# Side-chain swaps in a minibinder against a Burkholderiales outer membrane protein

The binder covered a largely hydrophobic stretch of β-strands, bordered by loops and helical segments, on an outer membrane protein beta-barrel domain-containing protein from Burkholderiales. Nothing was measured experimentally; all structures and effects on binding were computed.

Target sequence, possibly a single domain: MNVRKISAVLIFLFSSACAHAEGKEFAPLDYATLGVWANTPLGVSARVGLAIPTGNDSAVTVGNEFGLYGSKQFVGYRVAAKGHGVFWGGVDLARWKTRSNPWLADGHTEYYGVEAQVIIFRAGLMFPKGDGHHPRLSLGAGFGF

Starting 63-residue minibinder: DDDDDDEGSLRRFRYFLARIVLRALEFIAEVIAEDDDDDGDDEDVVESMLRFMRVYRRLLRRQ

Folding the sequences together gives this model.
Amino acid sequence: MNVRKISAVLIFLFSSACAHAEGKEFAPLDYATLGVWANTPLGVSARVGLAIPTGNDSAVTVGNEFGLYGSKQFVGYRVAAKGHGVFWGGVDLARWKTRSNPWLADGHTEYYGVEAQVIIFRAGLMFPKGDGHHPRLSLGAGFGF
Amino acid sequence: DDDDDDEGSLRRFRYFLARIVLRALEFIAEVIAEDDDDDGDDEDVVESMLRFMRVYRRLLRRQ
Repeated sequence: MNVRKISAVLIFLFSSACAHAEGKEFAPLDYATLGVWANTPLGVSARVGLAIPTGNDSAVTVGNEFGLYGSKQFVGYRVAAKGHGVFWGGVDLARWKTRSNPWLADGHTEYYGVEAQVIIFRAGLMFPKGDGHHPRLSLGAGFGF
Repeated sequence: DDDDDDEGSLRRFRYFLARIVLRALEFIAEVIAEDDDDDGDDEDVVESMLRFMRVYRRLLRRQ
């Protein structure tokens, strides 16, 4: 999947949400996934992206997480109370790419895996792409939805 | 005495959190931009960060 197709989908969904909310002080931030985390391997990271409603209390999330020691791309699913309040739970499929000095992982290494979030905690399994590396755990705490 | 508006409180926290996330993104982007140990993937990542920051900053200003 290339960046152009992903960008087109995000723009279409964002435009649809804005058009549906026309005439209200209804901020598109209600359709955003956001967070700040302290976790392995990225260190301090910021999560940004879209939360695309799929039901009353659920959403597909897609976006990026940018950290001091690497980055992450994710596609996931969140379950939360109406209005996407404080206590989110969910799962992600994710791709981590580390730079120098990642926490508890190999540097300059690509990992694929899964991650789960409960309230302020997250944990994940990272499987390396390439020889000479081993699976790793991603652990963290933070705040987001 | 009236009931508290929990929905209003949660939306204010969402707005506050978005401001915090933007500050974190700015900090992280500056650190990444100063770090010369990059591969080609980092260019797309920083560009995406800047686009998200611009959109969200504009949305927060309009509120």

The binder's first helix laid L17, V21, L25 and I28 across the strands, while its second reached target F66, V48 and P28. Each variant was compared with its parent, the best design at that point, and only beneficial variants were carried forward.

## 1. R14H and V45W

With R14H and V45W, the modelled interface deteriorated. Binder R14 had formed a salt bridge with target D30 and a hydrogen bond to the target L29 backbone, while binder V45 had rested on target F66. The variant could not be placed reliably. Loss of charge at position 14 or crowding by tryptophan at 45 may have been responsible.

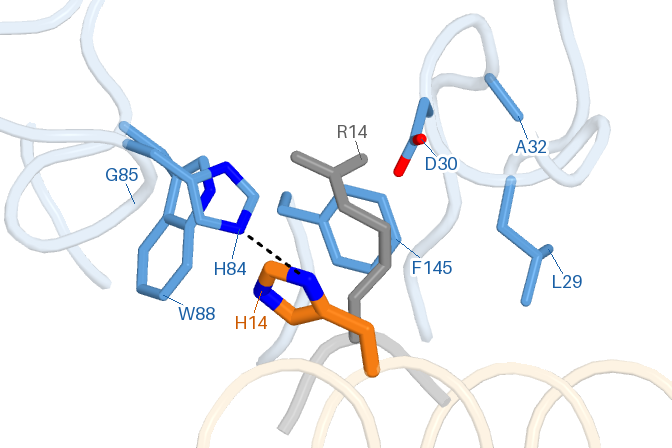
R14H, with the old side chain gray, the new one orange, and target residues including L29, D30 and F145 blue. Throughout, dashed lines are the polar contacts of just the one model drawn; the discussion ignores those that don't recur across predictions.

## 2. L59I and R62Q

L59I with R62Q was predicted to be beneficial, and both swaps were kept. In the second helix, L59 had touched only target P28, whereas isoleucine also reached F14 and L29. Binder R51 and V55 gained contacts with target I11 and F14, respectively. Position 62 had no lasting contact before or after, so wider hydrophobic packing seemed the likelier cause, although neither swap was tested alone.

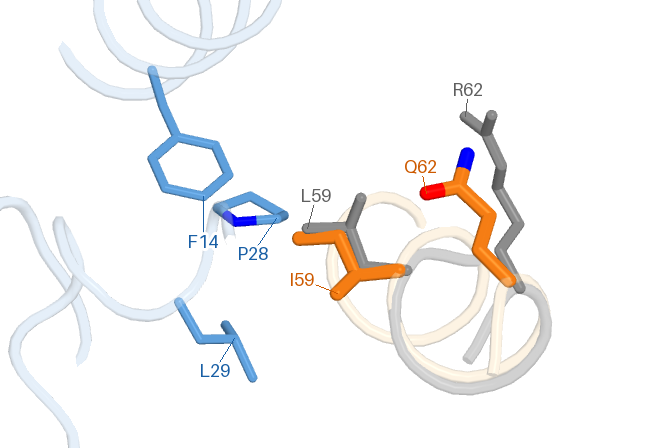
L59I and R62Q with target F14, P28 and L29.

## 3. M49L

The single swap M49L was predicted to be strongly deleterious. Methionine in the second helix had lain against target F66, and the leucine variant had no dependable bound arrangement. Both residues are hydrophobic, so leucine's particular shape may have fitted poorly where flexible methionine could adapt.

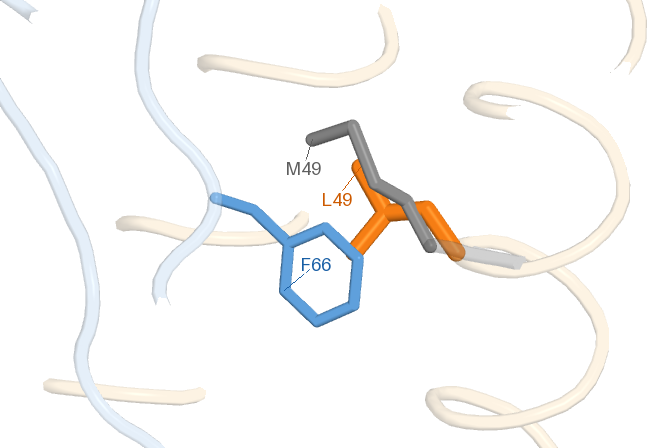
M49L beside target F66.

## 4. L17F and I32M

Together, L17F and I32M were predicted to be neutral. Binder L17 had contacted target L34, F143 and G144, and the larger phenylalanine added G35 and F145. Position 32, further along the first helix, met target R99 with either side chain. The extra contacts brought no net advantage in this pairing.

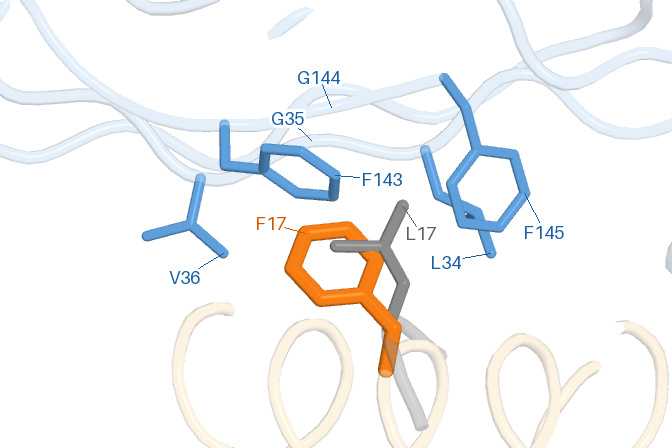
L17F among target L34, G35, F143, G144 and F145.

## 5. L17F and F52Y

When L17F was paired with F52Y, the modelled interface improved, and this variant became the parent. Binder F17 again added target G35 and F145. In the second helix, Y52 retained target I11, V48 and F66, gave up S7 and L10, and hydrogen-bonded to N64. Elsewhere, binder R14 lost its backbone hydrogen bond to target L29, and binder F27 left target L68.

Tyrosine plausibly suited a hydrophobic site with a polar edge. The preceding neutral result pointed toward F52Y, but that variant also carried I32M, so the contribution was not isolated.

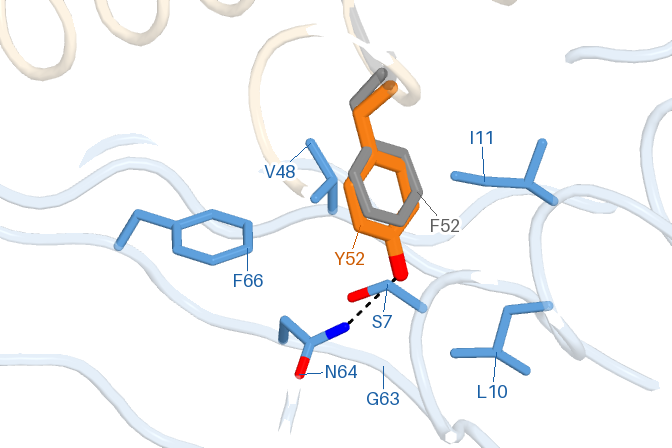
F52Y with target I11, V48, N64 and F66.

## 6. F17Y

F17Y left the modelled interface about as favorable as before. Tyrosine hydrogen-bonded to the backbones of target V36 and F143 but lost packing against L34 and G144. The new bonds may only have offset that loss and the cost of removing water from a hydroxyl. Phenylalanine stayed.

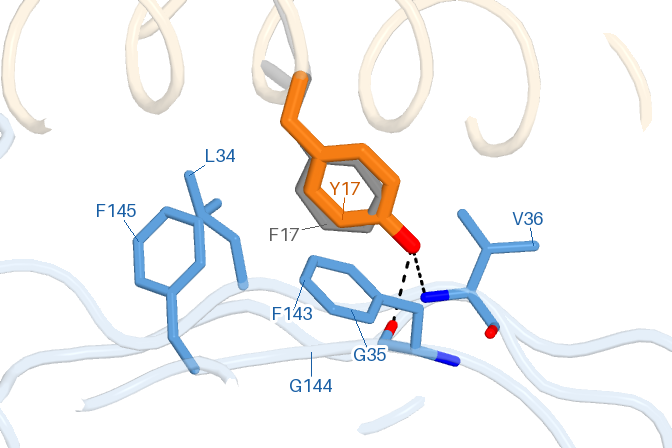
F17Y near target L34, V36, F143 and G144.

## 7. D37N

The swap D37N, in the loop between the binder's helices, was predicted to be neutral. Aspartate had hydrogen-bonded to target S100 and H108, whereas asparagine only grazed S100. Those bonds apparently contributed little, perhaps because water competes well for polar groups on loops.

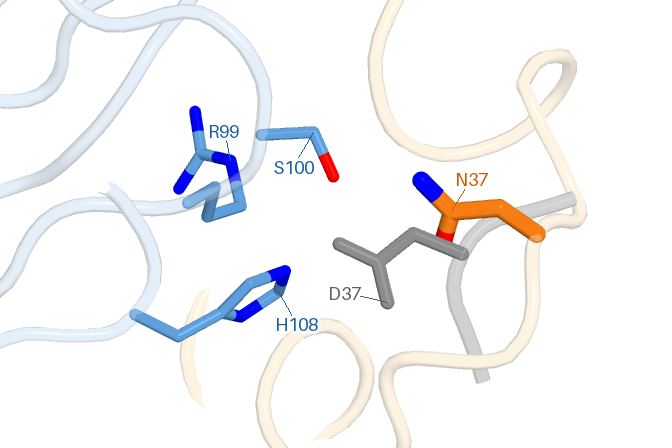
D37N with target R99, S100 and H108.

## 8. D39L and S48V

Combining D39L with S48V had a neutral predicted effect. Loop position 39 traded a marginal contact with target H108 for one with R99. In the second helix, valine preserved the packing of S48 against target F66 but lacked the hydroxyl that had bonded to target S7. A new hydrogen bond from binder D38 to the target S100 backbone may have compensated.

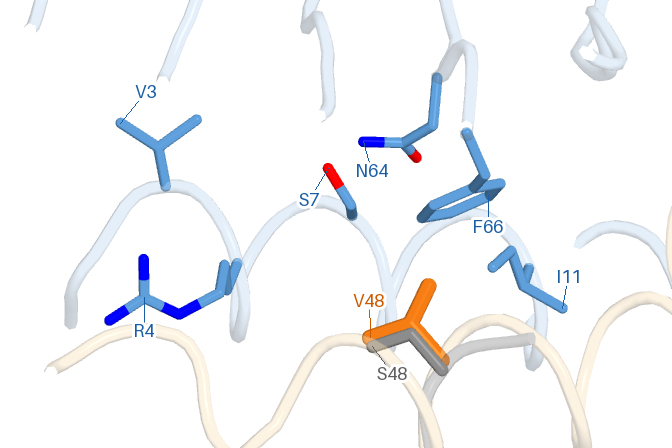
S48V near target S7, N64 and F66.

## 9. V55M and Y56K

After the swaps V55M and Y56K, the modelled interface deteriorated sharply. In the parent's second helix, V55 had contacted target I11 and F14, and binder Y56 had covered target L29, L34 and V48. No trustworthy pose emerged for the variant. Burying a lysine charge among these nonpolar residues would probably be costly, although the longer methionine could also have interfered.

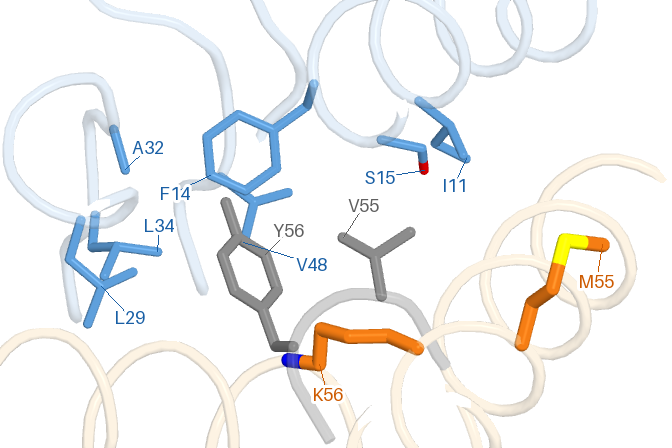
Y56K and V55M laid onto the parent's pose, with target I11, F14, L29, L34 and V48.

## 10. D2P and R14K

The variant carrying D2P and R14K was predicted to be beneficial and replaced the parent. Lysine, like arginine, lay against target L29 and F145 and formed a salt bridge with D30. Position 2, at the start of the first helix, had no persistent target contact in either design. The contacts therefore did not explain the gain.

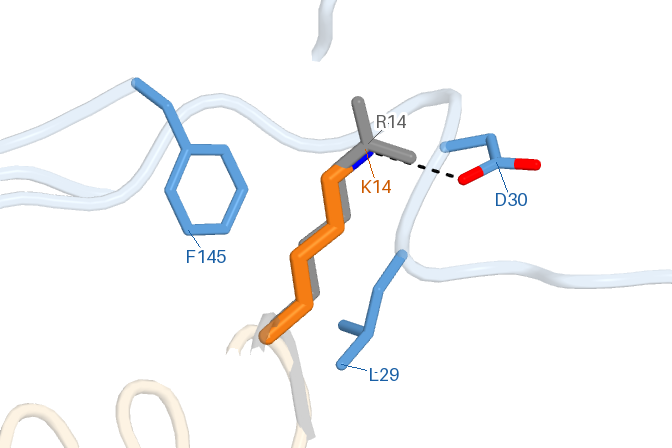
R14K with target L29, D30 and F145.

## 11. D41E and D44V

D41E and D44V, early in the second helix, were jointly predicted to be neutral. Glutamate maintained the salt bridge to target K97, while valine still touched target R4 but could not pair with its charge. A new salt bridge between binder D42 and target R99 possibly balanced the loss.

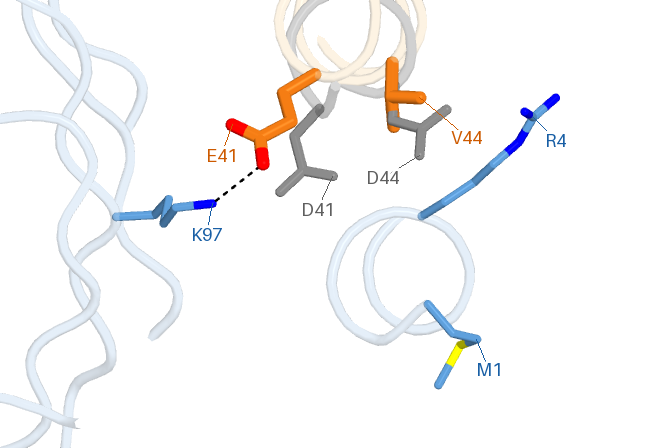
D44V and D41E with target M1, R4 and K97.

## 12. Y15L and Y52L

Introducing Y15L and Y52L was predicted to be deleterious. Position 15 in the first helix still contacted target L29. Leucine at 52 retained target I11 and V48 but lost F66 and N64, including the hydrogen bond. Removal of the ring and hydroxyl at 52 was the more plausible cause, though Y15L could not be excluded.

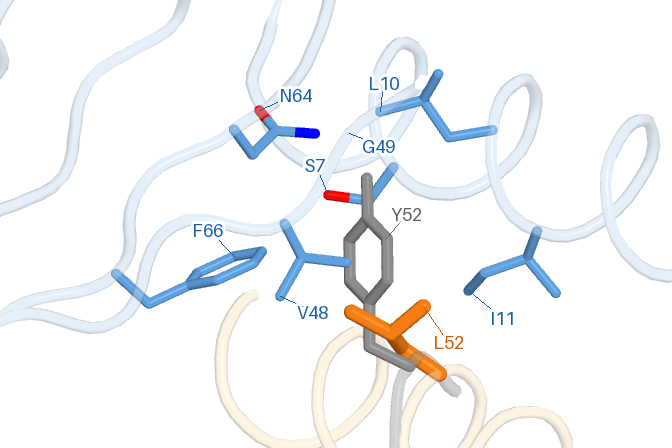
Y52L among target I11, V48, N64 and F66.

## 13. D37E

For D37E, the predicted effect was neutral. The loop aspartate had hydrogen-bonded to target S100 and H108, and the longer glutamate held no stable contact. As with D37N, these bonds appeared dispensable, whether or not the charge remained.

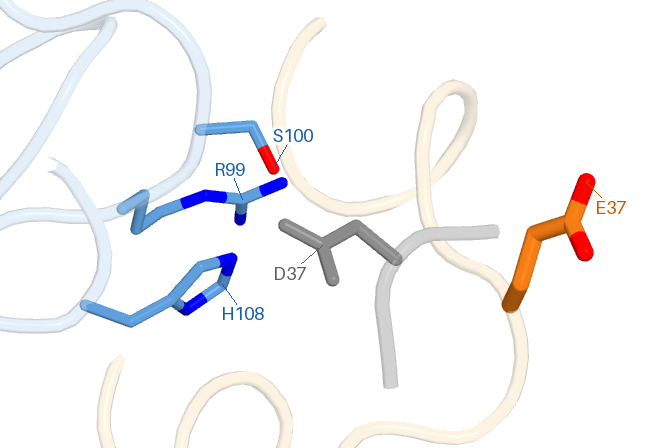
D37E near target R99, S100 and H108.

## 14. F13W and L25I

With F13W and L25I in the first helix, the modelled interface deteriorated greatly. Position 13 shifted from target F143 to F145, and position 25 kept target A46 but exchanged F66 for V48. Binder R51 also lost target I11. The larger ring or the β-branched isoleucine may have altered how the binder sat on the strands, but their effects could not be separated.

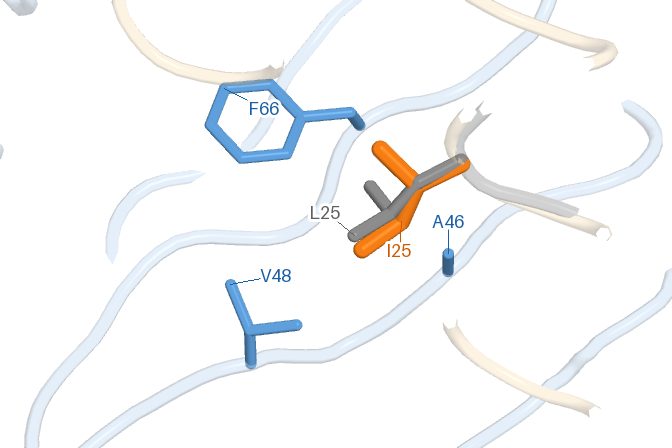
L25I with target A46, V48 and F66.

## 15. Y15M and M49V

The pair Y15M and M49V was predicted to be deleterious. Both positions kept their partners, target L29 and F66 respectively, but binder V21 lost target V36 and binder I28 lost target L68. This suggested looser seating of the first helix, without showing which swap caused it.

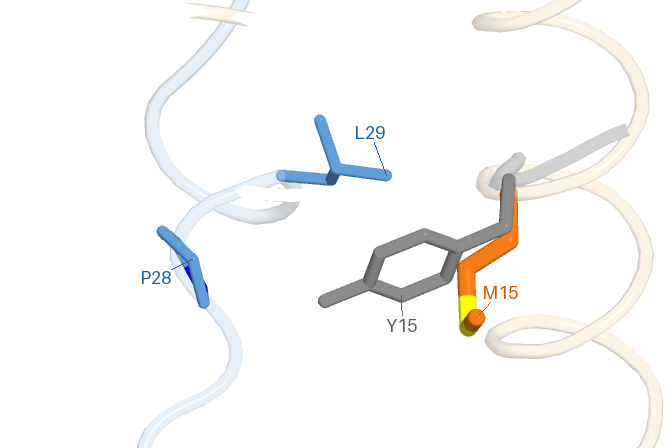
Y15M beside target P28 and L29.

## 16. Y15A and M49I

At the same positions, Y15A and M49I were predicted to be neutral. Alanine scarcely reached target L29, while isoleucine stayed against target F66. Binder I28 again lost target L68, so that loss alone was unlikely to explain the previous result. The ring at 15 seemed unnecessary here, and the tolerance of isoleucine at 49, unlike leucine, suggested that shape mattered more than size.

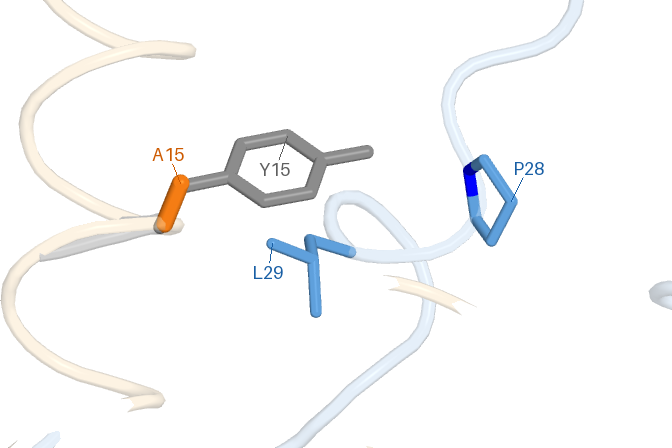
Y15A beside target P28 and L29.

## 17. A18L

With A18L alone, the modelled interface improved, and the swap was carried forward. Alanine in the first helix had only brushed target L29 and L34, whereas leucine packed against both, probably filling a hydrophobic gap. Binder S48 also gained a hydrogen bond to target S7. The benefit came even though binder L25 lost target F66, and binder Y56 and I59 lost target L29.

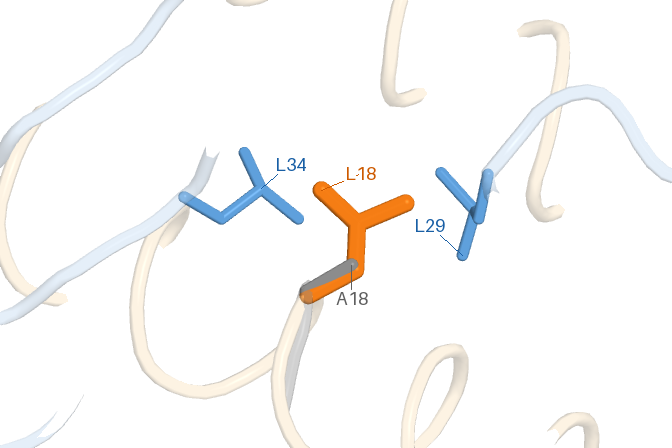
A18L with target L29 and L34.

## 18. R51A and R58Q

R51A with R58Q, both in the second helix, left the quality of the modelled interface essentially unchanged. Binder R51 had leaned on target I11, which alanine hardly reached, and position 58 made no regular contact with either side chain. Neither arginine appeared essential.

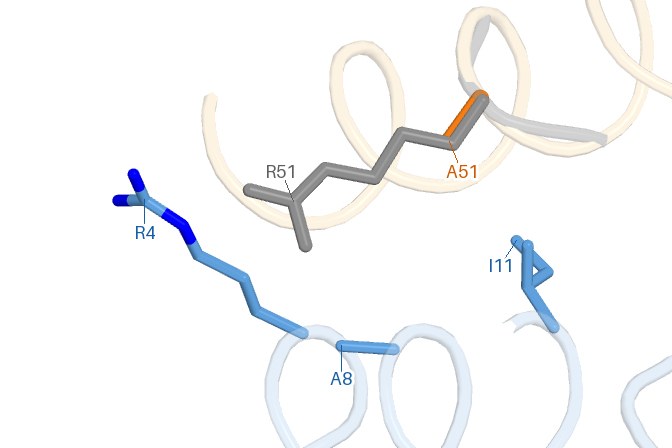
R51A near target R4, A8 and I11.

## 19. L18F

L18F was predicted to be strongly deleterious, so leucine stayed. Phenylalanine contacted the same target residues, L29 and L34, but binder S48 lost its hydrogen bond to target S7 and binder L25 regained target F66. These distant changes suggested that the rigid ring shifted the binder. Position 18 apparently had room for more than alanine but not for phenylalanine.

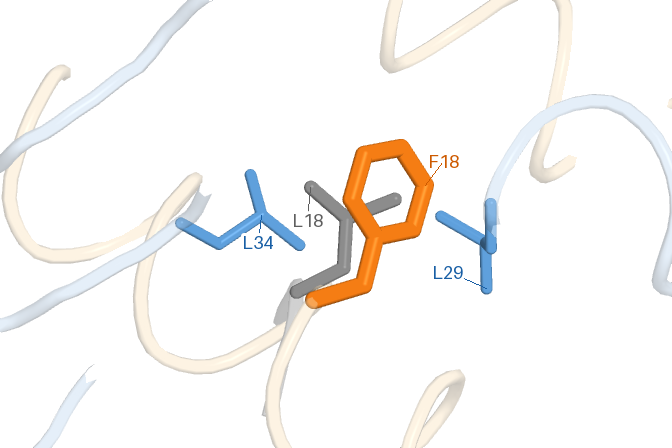
L18F with target L29 and L34.

## The final design

Variant 17 was the best overall, with a confidently modelled interface that was greatly improved over the start. It carried D2P, R14K, L17F, A18L, F52Y, L59I and R62Q.

Final sequence: DPDDDDEGSLRRFKYFFLRIVLRALEFIAEVIAEDDDDDGDDEDVVESMLRYMRVYRRILRQQ

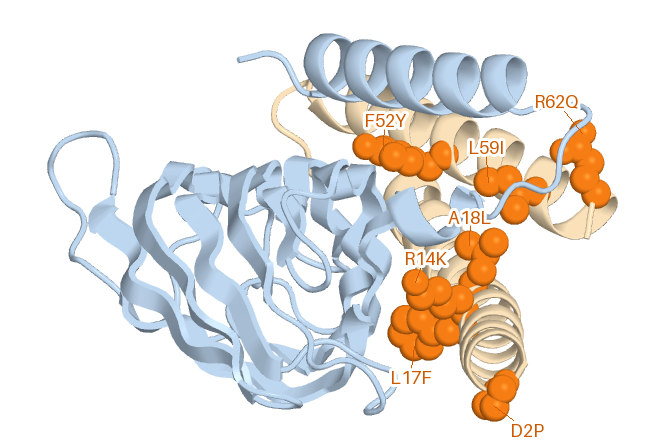
The whole final complex, with the target pale blue, the binder pale orange, and side chains that differ from the start as orange spheres.

## What the predictions favored

The predictions favored a closely fitted hydrophobic face spanning both helices. On the first, this meant an aromatic residue at 17 against target F143 and F145, and leucine at 18 against target L29 and L34, with binder V21, L25 and I28 continuing along the strands. On the second, it meant methionine, or possibly isoleucine, at 49 against target F66. Binder V55, Y56 and I59 covered the nonpolar patch formed by target F14, P28, L34 and V48.

The favored designs also kept a positive charge at 14, lysine in the best, opposite target D30, and tyrosine at 52, which combined ring packing with a hydrogen bond to target N64. The hydrogen bonds of loop position 37 and the arginines at 51 and 58 appeared to matter little.

The clearest swaps to avoid were phenylalanine at 18 and leucine at 49, each strongly disfavored on its own. Paired swaps argued less directly against removing the charge at 14, removing the ring at 52, placing a charge at 56, and combining F13W with L25I or Y15M with M49V. Even conservative hydrophobic swaps could change predicted binding substantially, so side-chain shape deserved as much attention as polarity.